# Side-chain substitutions in a minibinder against a dihydroxyacetone kinase subunit

The starting design was a 71-residue minibinder that rested its second and third helices on the putative ADP-binding subunit of dihydroxyacetone kinase. All structures and outcomes here were predicted, and none was measured.

Target sequence: MNTTQFTACLQHVAQGMIASEPRLTALDQVIGDGDHGIGIKRGFTALQTLLSAPEFSPADIGDCLLQSGTRLMTSMGGASGAIFGTLFRAGGKGLAGRRELDAATLAEWLEIGMQAIHQRGGAEPGDKTMMDALAAAATRARSDTALPLSEALANCAQAAMAGAEGTSTMVARFGRAKNLGERAIGHCDPGAVSMALILQFMAEFTHSS

Starting design: MDPLGSPVFRLFLSFMREEGPTTVSESKNFIFRFMQRYPYDDDDELDRIYFLLIVQLFIALVDEDDEEKRQ

Co-folded model of the target and the binder:
Amino acid sequence: MNTTQFTACLQHVAQGMIASEPRLTALDQVIGDGDHGIGIKRGFTALQTLLSAPEFSPADIGDCLLQSGTRLMTSMGGASGAIFGTLFRAGGKGLAGRRELDAATLAEWLEIGMQAIHQRGGAEPGDKTMMDALAAAATRARSDTALPLSEALANCAQAAMAGAEGTSTMVARFGRAKNLGERAIGHCDPGAVSMALILQFMAEFTHSS
Amino acid sequence: MDPLGSPVFRLFLSFMREEGPTTVSESKNFIFRFMQRYPYDDDDELDRIYFLLIVQLFIALVDEDDEEKRQ
């Protein structure tokens, strides 16, 4: 997928994430303060505006990710803005000069983002955060580097959703859900679901194009 | 505009007093933890302004740290 196609892919992701606000708000009202879905909608609305601007002309995949991550970080707010912004920005810097996204560069992106989030915040799989979905996705994407991008995306999106669903058995270590203790059990982490949805919408784009 | 009129800025100052960094490298991780832990009121203009400034400071510190590592 070249840089122009990747820009269109992120436009599709932004539309899907905005439409997912009611679902994410409902999840967050159980575990958090009910603002995750609103933050997602605000962040991806701002991203949609950036990607649709006539002057938006990223040099490569890395630049597209970097500019997108900066917009998410400055507009989404809260933990999600910090974490998703870092996923995109760190991936953008690591993929500087890359003109195409393929299965190998997808794996690199997810791994670079995961490492940056961990190094800055210390979140690990099992902490009931978006890392539970991201780590599952990164592991699957690494196994699939020889596949077509559409198949690699579909597989890592499924792995991310399974990782997000797995958070329903966890006690939260970070964020506002940390104060719930065992009361968080039985409820998926909204940030993990959002991570899985991003990858799911990317997979949808590659199958409908 | 009085920065102490912003709840998120008051939280930032309090967090800095208790857990503030001693180096530039520690500063980016401190701000990242702050961004994750503390809410801001999106309907409050001062909170929006000061949260954006905190985010911009984070970006600048990350970019400065990355520049040093390339040397």

On binder helix 2, Phe32, Met35 and Gln36 covered a patch around target Ala79, Ala82 and Ile83. Helix 3 laid hydrophobic side chains around target Met73 and Thr74, and its Asp63 and Asp66 met a basic patch formed by target Arg89 and Lys93. From the connecting loop, Asp42 reached target Arg42.

## 1. Y40K and D63L

This pair ranked worse than the start, and the complex could not be modelled reliably. Binder Tyr40 had only grazed target Arg42, Ser75 and Gly77, whereas Asp63 had formed salt bridges with target Arg89 and Lys93. Losing those bridges or bringing a lysine near an arginine could each have hurt.

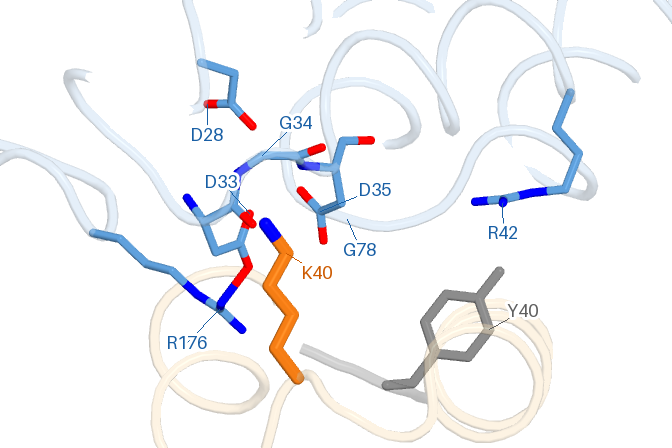
Y40K overlaid on the earlier pose near target Asp35, Arg42 and Gly78, with the old side chain gray, the new one orange and target residues blue. Each close-up shows one of several predicted models, with close polar atoms joined by dashes; the text follows the consensus of the predictions, so the two can differ.

## 2. F58H

Histidine at binder position 58 was predicted to be deleterious. The helix 3 phenylalanine had lain against target Met73 and Arg120, and the variant had no dependable placement. A smaller, more polar ring probably suited the methionine and the arginine's aliphatic stem less well.

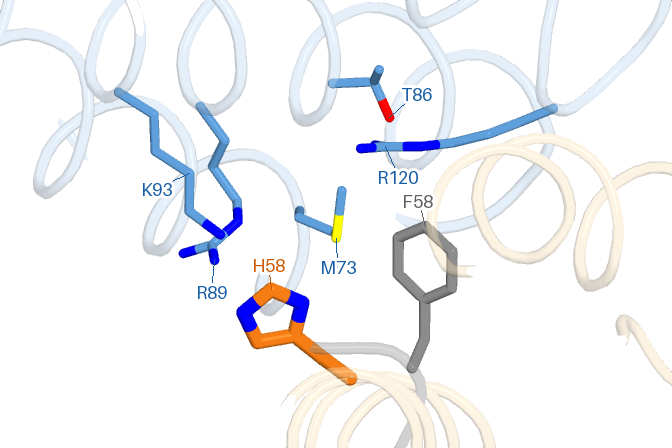
F58H overlaid on the earlier pose, with target Met73, Thr86 and Arg120.

## 3. L52S

L52S was predicted to be neutral and was not kept. Leu52 on binder helix 3 had leaned on target Thr74, while serine found no lasting partner. That hydrophobic contact therefore seemed dispensable.

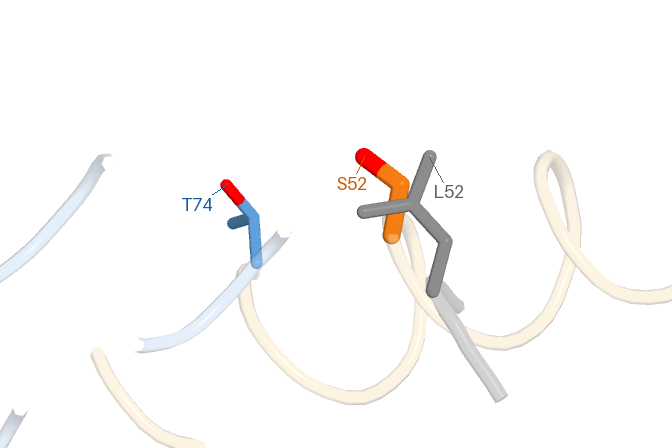
L52S beside target Thr74.

## 4. F58L

The leucine variant ranked worse, and its binding mode was uncertain. Because leucine is still nonpolar, hydrophobicity alone appeared insufficient against target Met73 and Arg120. The broad, flat face of phenylalanine likely mattered too.

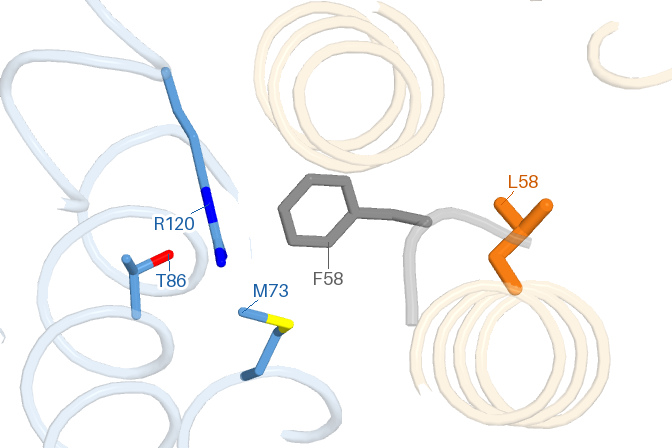
F58L with target Met73, Thr86 and Arg120.

## 5. F58Q

F58Q was computed to be unfavorable, with no well-defined complex. A flexible, polar amide was presumably a poor replacement for the ring that had covered target Met73 and Arg120.

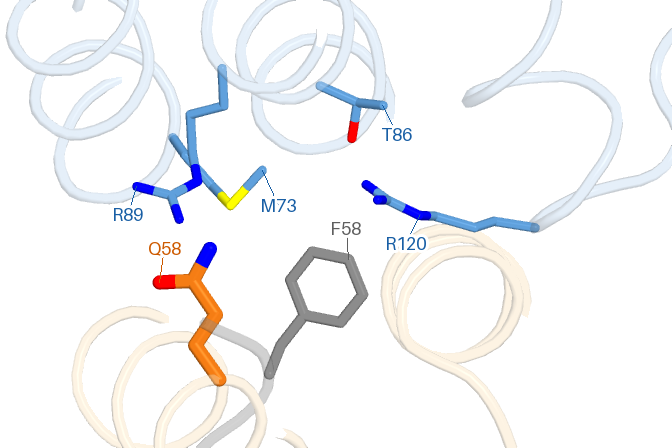
F58Q placed on the earlier pose among target Met73, Arg89 and Arg120.

## 6. Q36N and V55F

Together these substitutions ranked worse and left the binder's position unresolved. Gln36 on helix 2 had contacted target Ala79 and Ile83, and Val55 on helix 3 had fitted against target Met73 and Thr74. Asparagine may have been too short, or phenylalanine too bulky, but neither was tested alone.

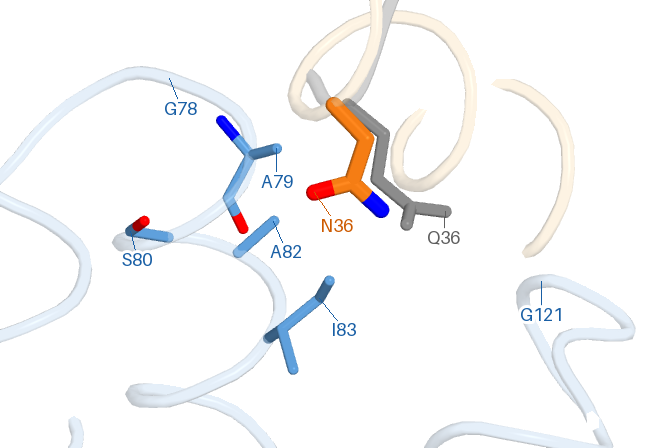
Q36N overlaid on the earlier pose near target Ala79, Ala82 and Ile83.

## 7. N29M

With N29M the ranking was essentially unchanged, so the start remained the working design. Asn29 on binder helix 2 had skimmed target Gln119 and Arg120, and methionine settled more fully against that arginine. A backbone hydrogen bond appeared between binder Gln36 and target Ala79, while binder Asp42 lost its packing with target Arg42, perhaps offsetting the gains.

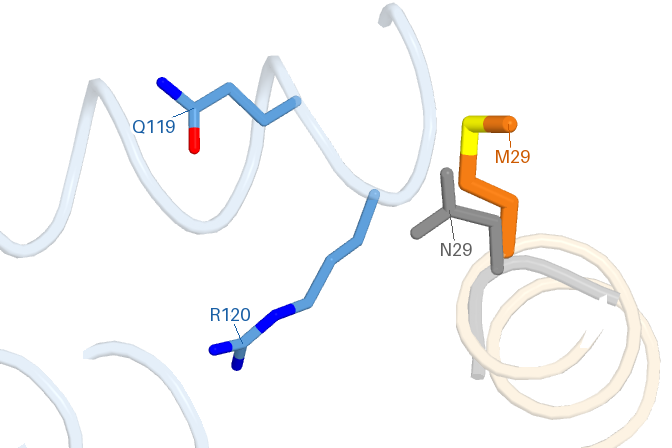
N29M beside target Gln119 and Arg120.

## 8. Q36L

Q36L ranked far better and became the working design. Leucine on helix 2 touched the same target residues as glutamine had, Ala79 and Ile83, so the likely explanation was chemistry: a hydrocarbon side chain could cover this nonpolar patch without the cost of burying an amide. Binder Tyr40 and Phe51 also gained contact with target Gly78, while binder Met35 lost its contact with target Met73.

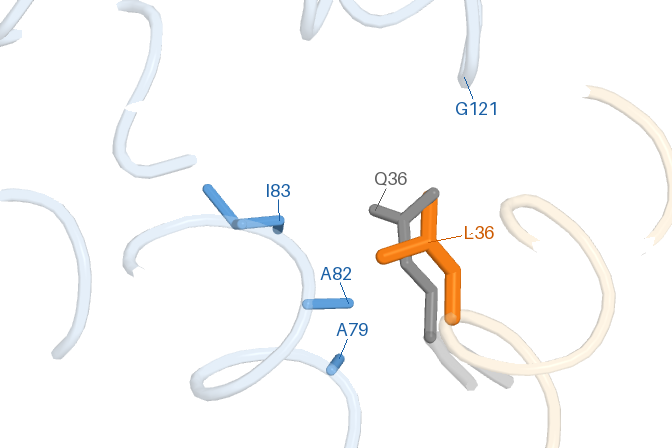
Q36L with target Ala79, Ala82, Ile83 and Gly121.

## 9. D42E

Lengthening this loop acid was predicted to be neutral, and the working design stayed as it was. Aspartate and glutamate both formed a salt bridge with target Arg42. Binder Met35 regained target Met73, but contacts with target Thr86 and Gly78 fell away.

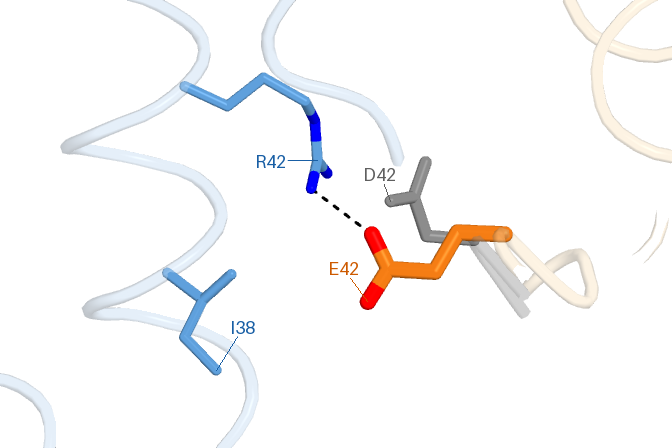
D42E near target Ile38 and Arg42.

## 10. L52I and K69R

These two helix 3 substitutions were computed to be unfavorable. Isoleucine loosened the contact with target Thr74, and arginine just reached target Gln119, where lysine had had no steady partner. Elsewhere, binder Asn29, Phe32 and Tyr40 lost packing, although Met35 gained some. Since serine had been tolerated at position 52, the looser Thr74 contact seemed an incomplete explanation, and the blame could not be assigned.

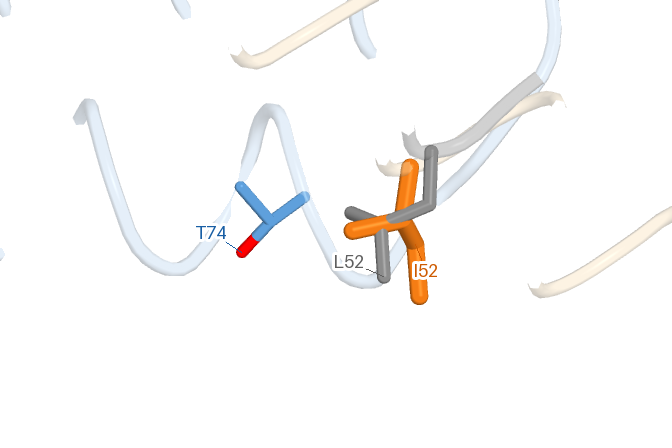
L52I beside target Thr74.

## 11. F58D

Aspartate at binder position 58 was predicted to be strongly deleterious, and no trustworthy pose emerged. Although target Arg120 offered an opposite charge, removing the ring and putting a carboxylate against target Met73 probably cost much more than an ion pair could return.

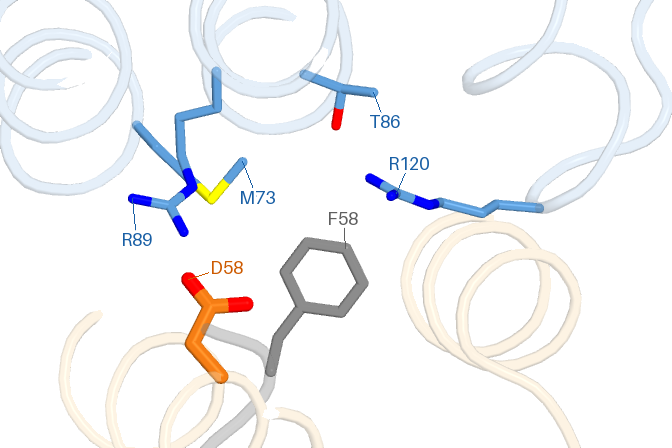
F58D placed on the earlier pose with target Met73, Arg89 and Arg120.

## 12. F32Y and D63R

This design ranked far worse and could not be placed with confidence. Binder Phe32 had nestled among target Ala82, Thr86, Arg120 and Gly121, where an added hydroxyl might not fit. D63R put a positive charge where the binder had formed salt bridges with target Arg89 and Lys93. Repulsion was a plausible cause, though the two effects were not separated.

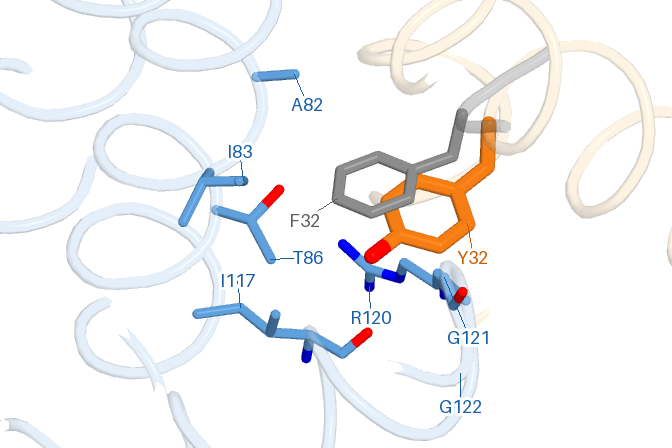
F32Y overlaid on the earlier pose among target Ala82, Thr86, Ile117 and Arg120.

## 13. L36A and L52M

The combination was computed to be highly unfavorable. Binder Leu36 had covered target Ala79 and Ile83, but alanine only brushed target Ala79 and Ala82. Binder Met52 likewise kept just a glancing contact with target Thr74. Earlier single substitutions made the loss of Leu36 the likelier cause, without proving it.

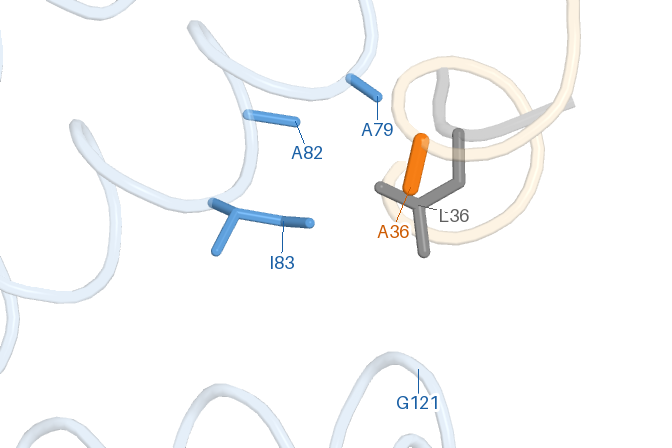
L36A with target Ala79, Ala82 and Ile83.

## 14. K28L

K28L on helix 2 ranked worse. Lysine had made no persistent target contact, and leucine barely reached target Arg120, while binder Val62 lost its contact with that arginine. This may have been a poor trade, although the contacts offered only a thin explanation.

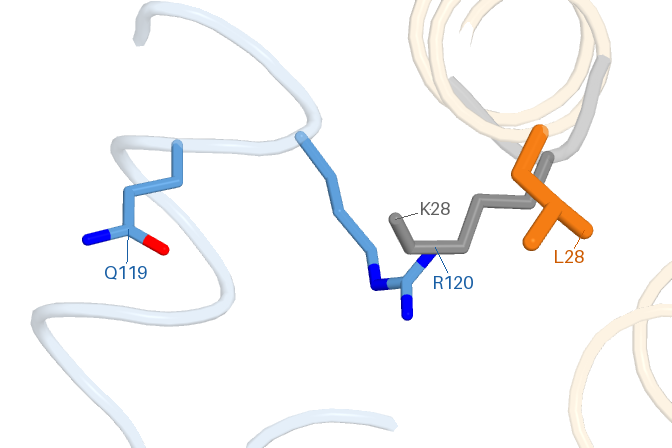
K28L near target Gln119 and Arg120.

## 15. D42E and F51Y

This pair was predicted to be beneficial, and both substitutions joined Q36L in the working design. Phe51 on binder helix 3 had rested against target Gly77 and Gly78, and tyrosine made a hydrogen bond to the Gly78 backbone. Binder Glu42 kept the salt bridge to target Arg42 and also lay against it.

Binder Met35 gained a backbone hydrogen bond with target Ala79, while binder Phe32 and Tyr40 lost some contacts. D42E alone had been neutral, so the gain pointed to the tyrosine hydroxyl engaging the glycine loop, possibly with help from the glutamate.

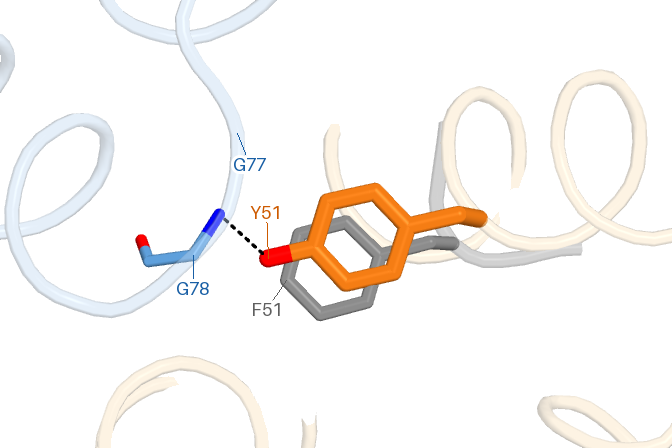
F51Y beside target Gly77 and Gly78.

## 16. F30A

Trimming binder Phe30 to alanine was computed to be favorable and was carried forward. Neither side chain made steady contact with the target, so the effect was presumably indirect. Binder Phe32 gained target Ile117, while binder Glu42 lost its packing with target Arg42 but kept the salt bridge. Helix 2 may have seated a little differently.

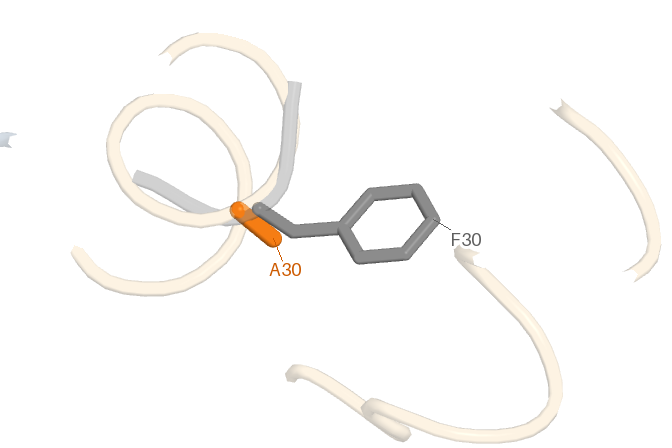
F30A, with no target residue close enough to be drawn.

## The final design and what the target favored

The best design carried F30A, Q36L, D42E and F51Y. It ranked far better than the start and had a confidently predicted interface.

Final sequence: MDPLGSPVFRLFLSFMREEGPTTVSESKNAIFRFMLRYPYDEDDELDRIYYLLIVQLFIALVDEDDEEKRQ

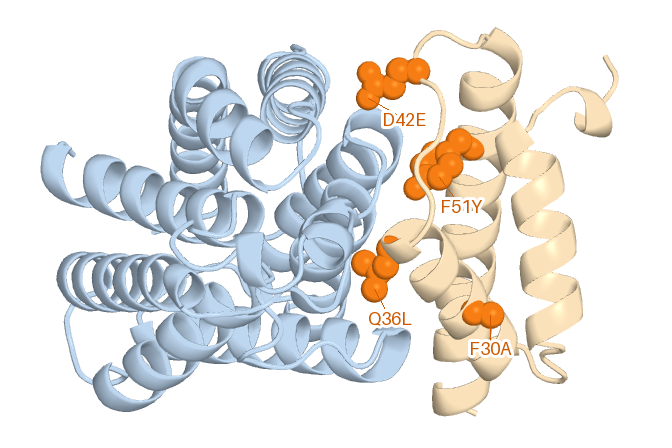
The final complex, with the target pale blue, the binder pale orange and side chains that differ from the start as orange spheres.

The predictions favored a hydrophobic center, with leucine at binder position 36 against target Ala79 and Ile83, and phenylalanine at 58 against target Met73 and Arg120. Binder Phe32, Val55 and Ile59 completed that surface, though none was varied alone. Around it, the favored arrangement had binder Tyr51 bonding to the target's Gly78 backbone, an acid at 42 facing target Arg42, and acids at 63 and 66 facing the target's Arg89 and Lys93 patch. Away from the interface, alanine was preferred to phenylalanine at binder position 30.

The predictions argued against histidine, leucine, glutamine and especially aspartate at binder position 58, and against leucine at 28. Shortening residue 36, enlarging 32 or 55, and removing the acid at 63 also looked risky, although that evidence came only from paired substitutions.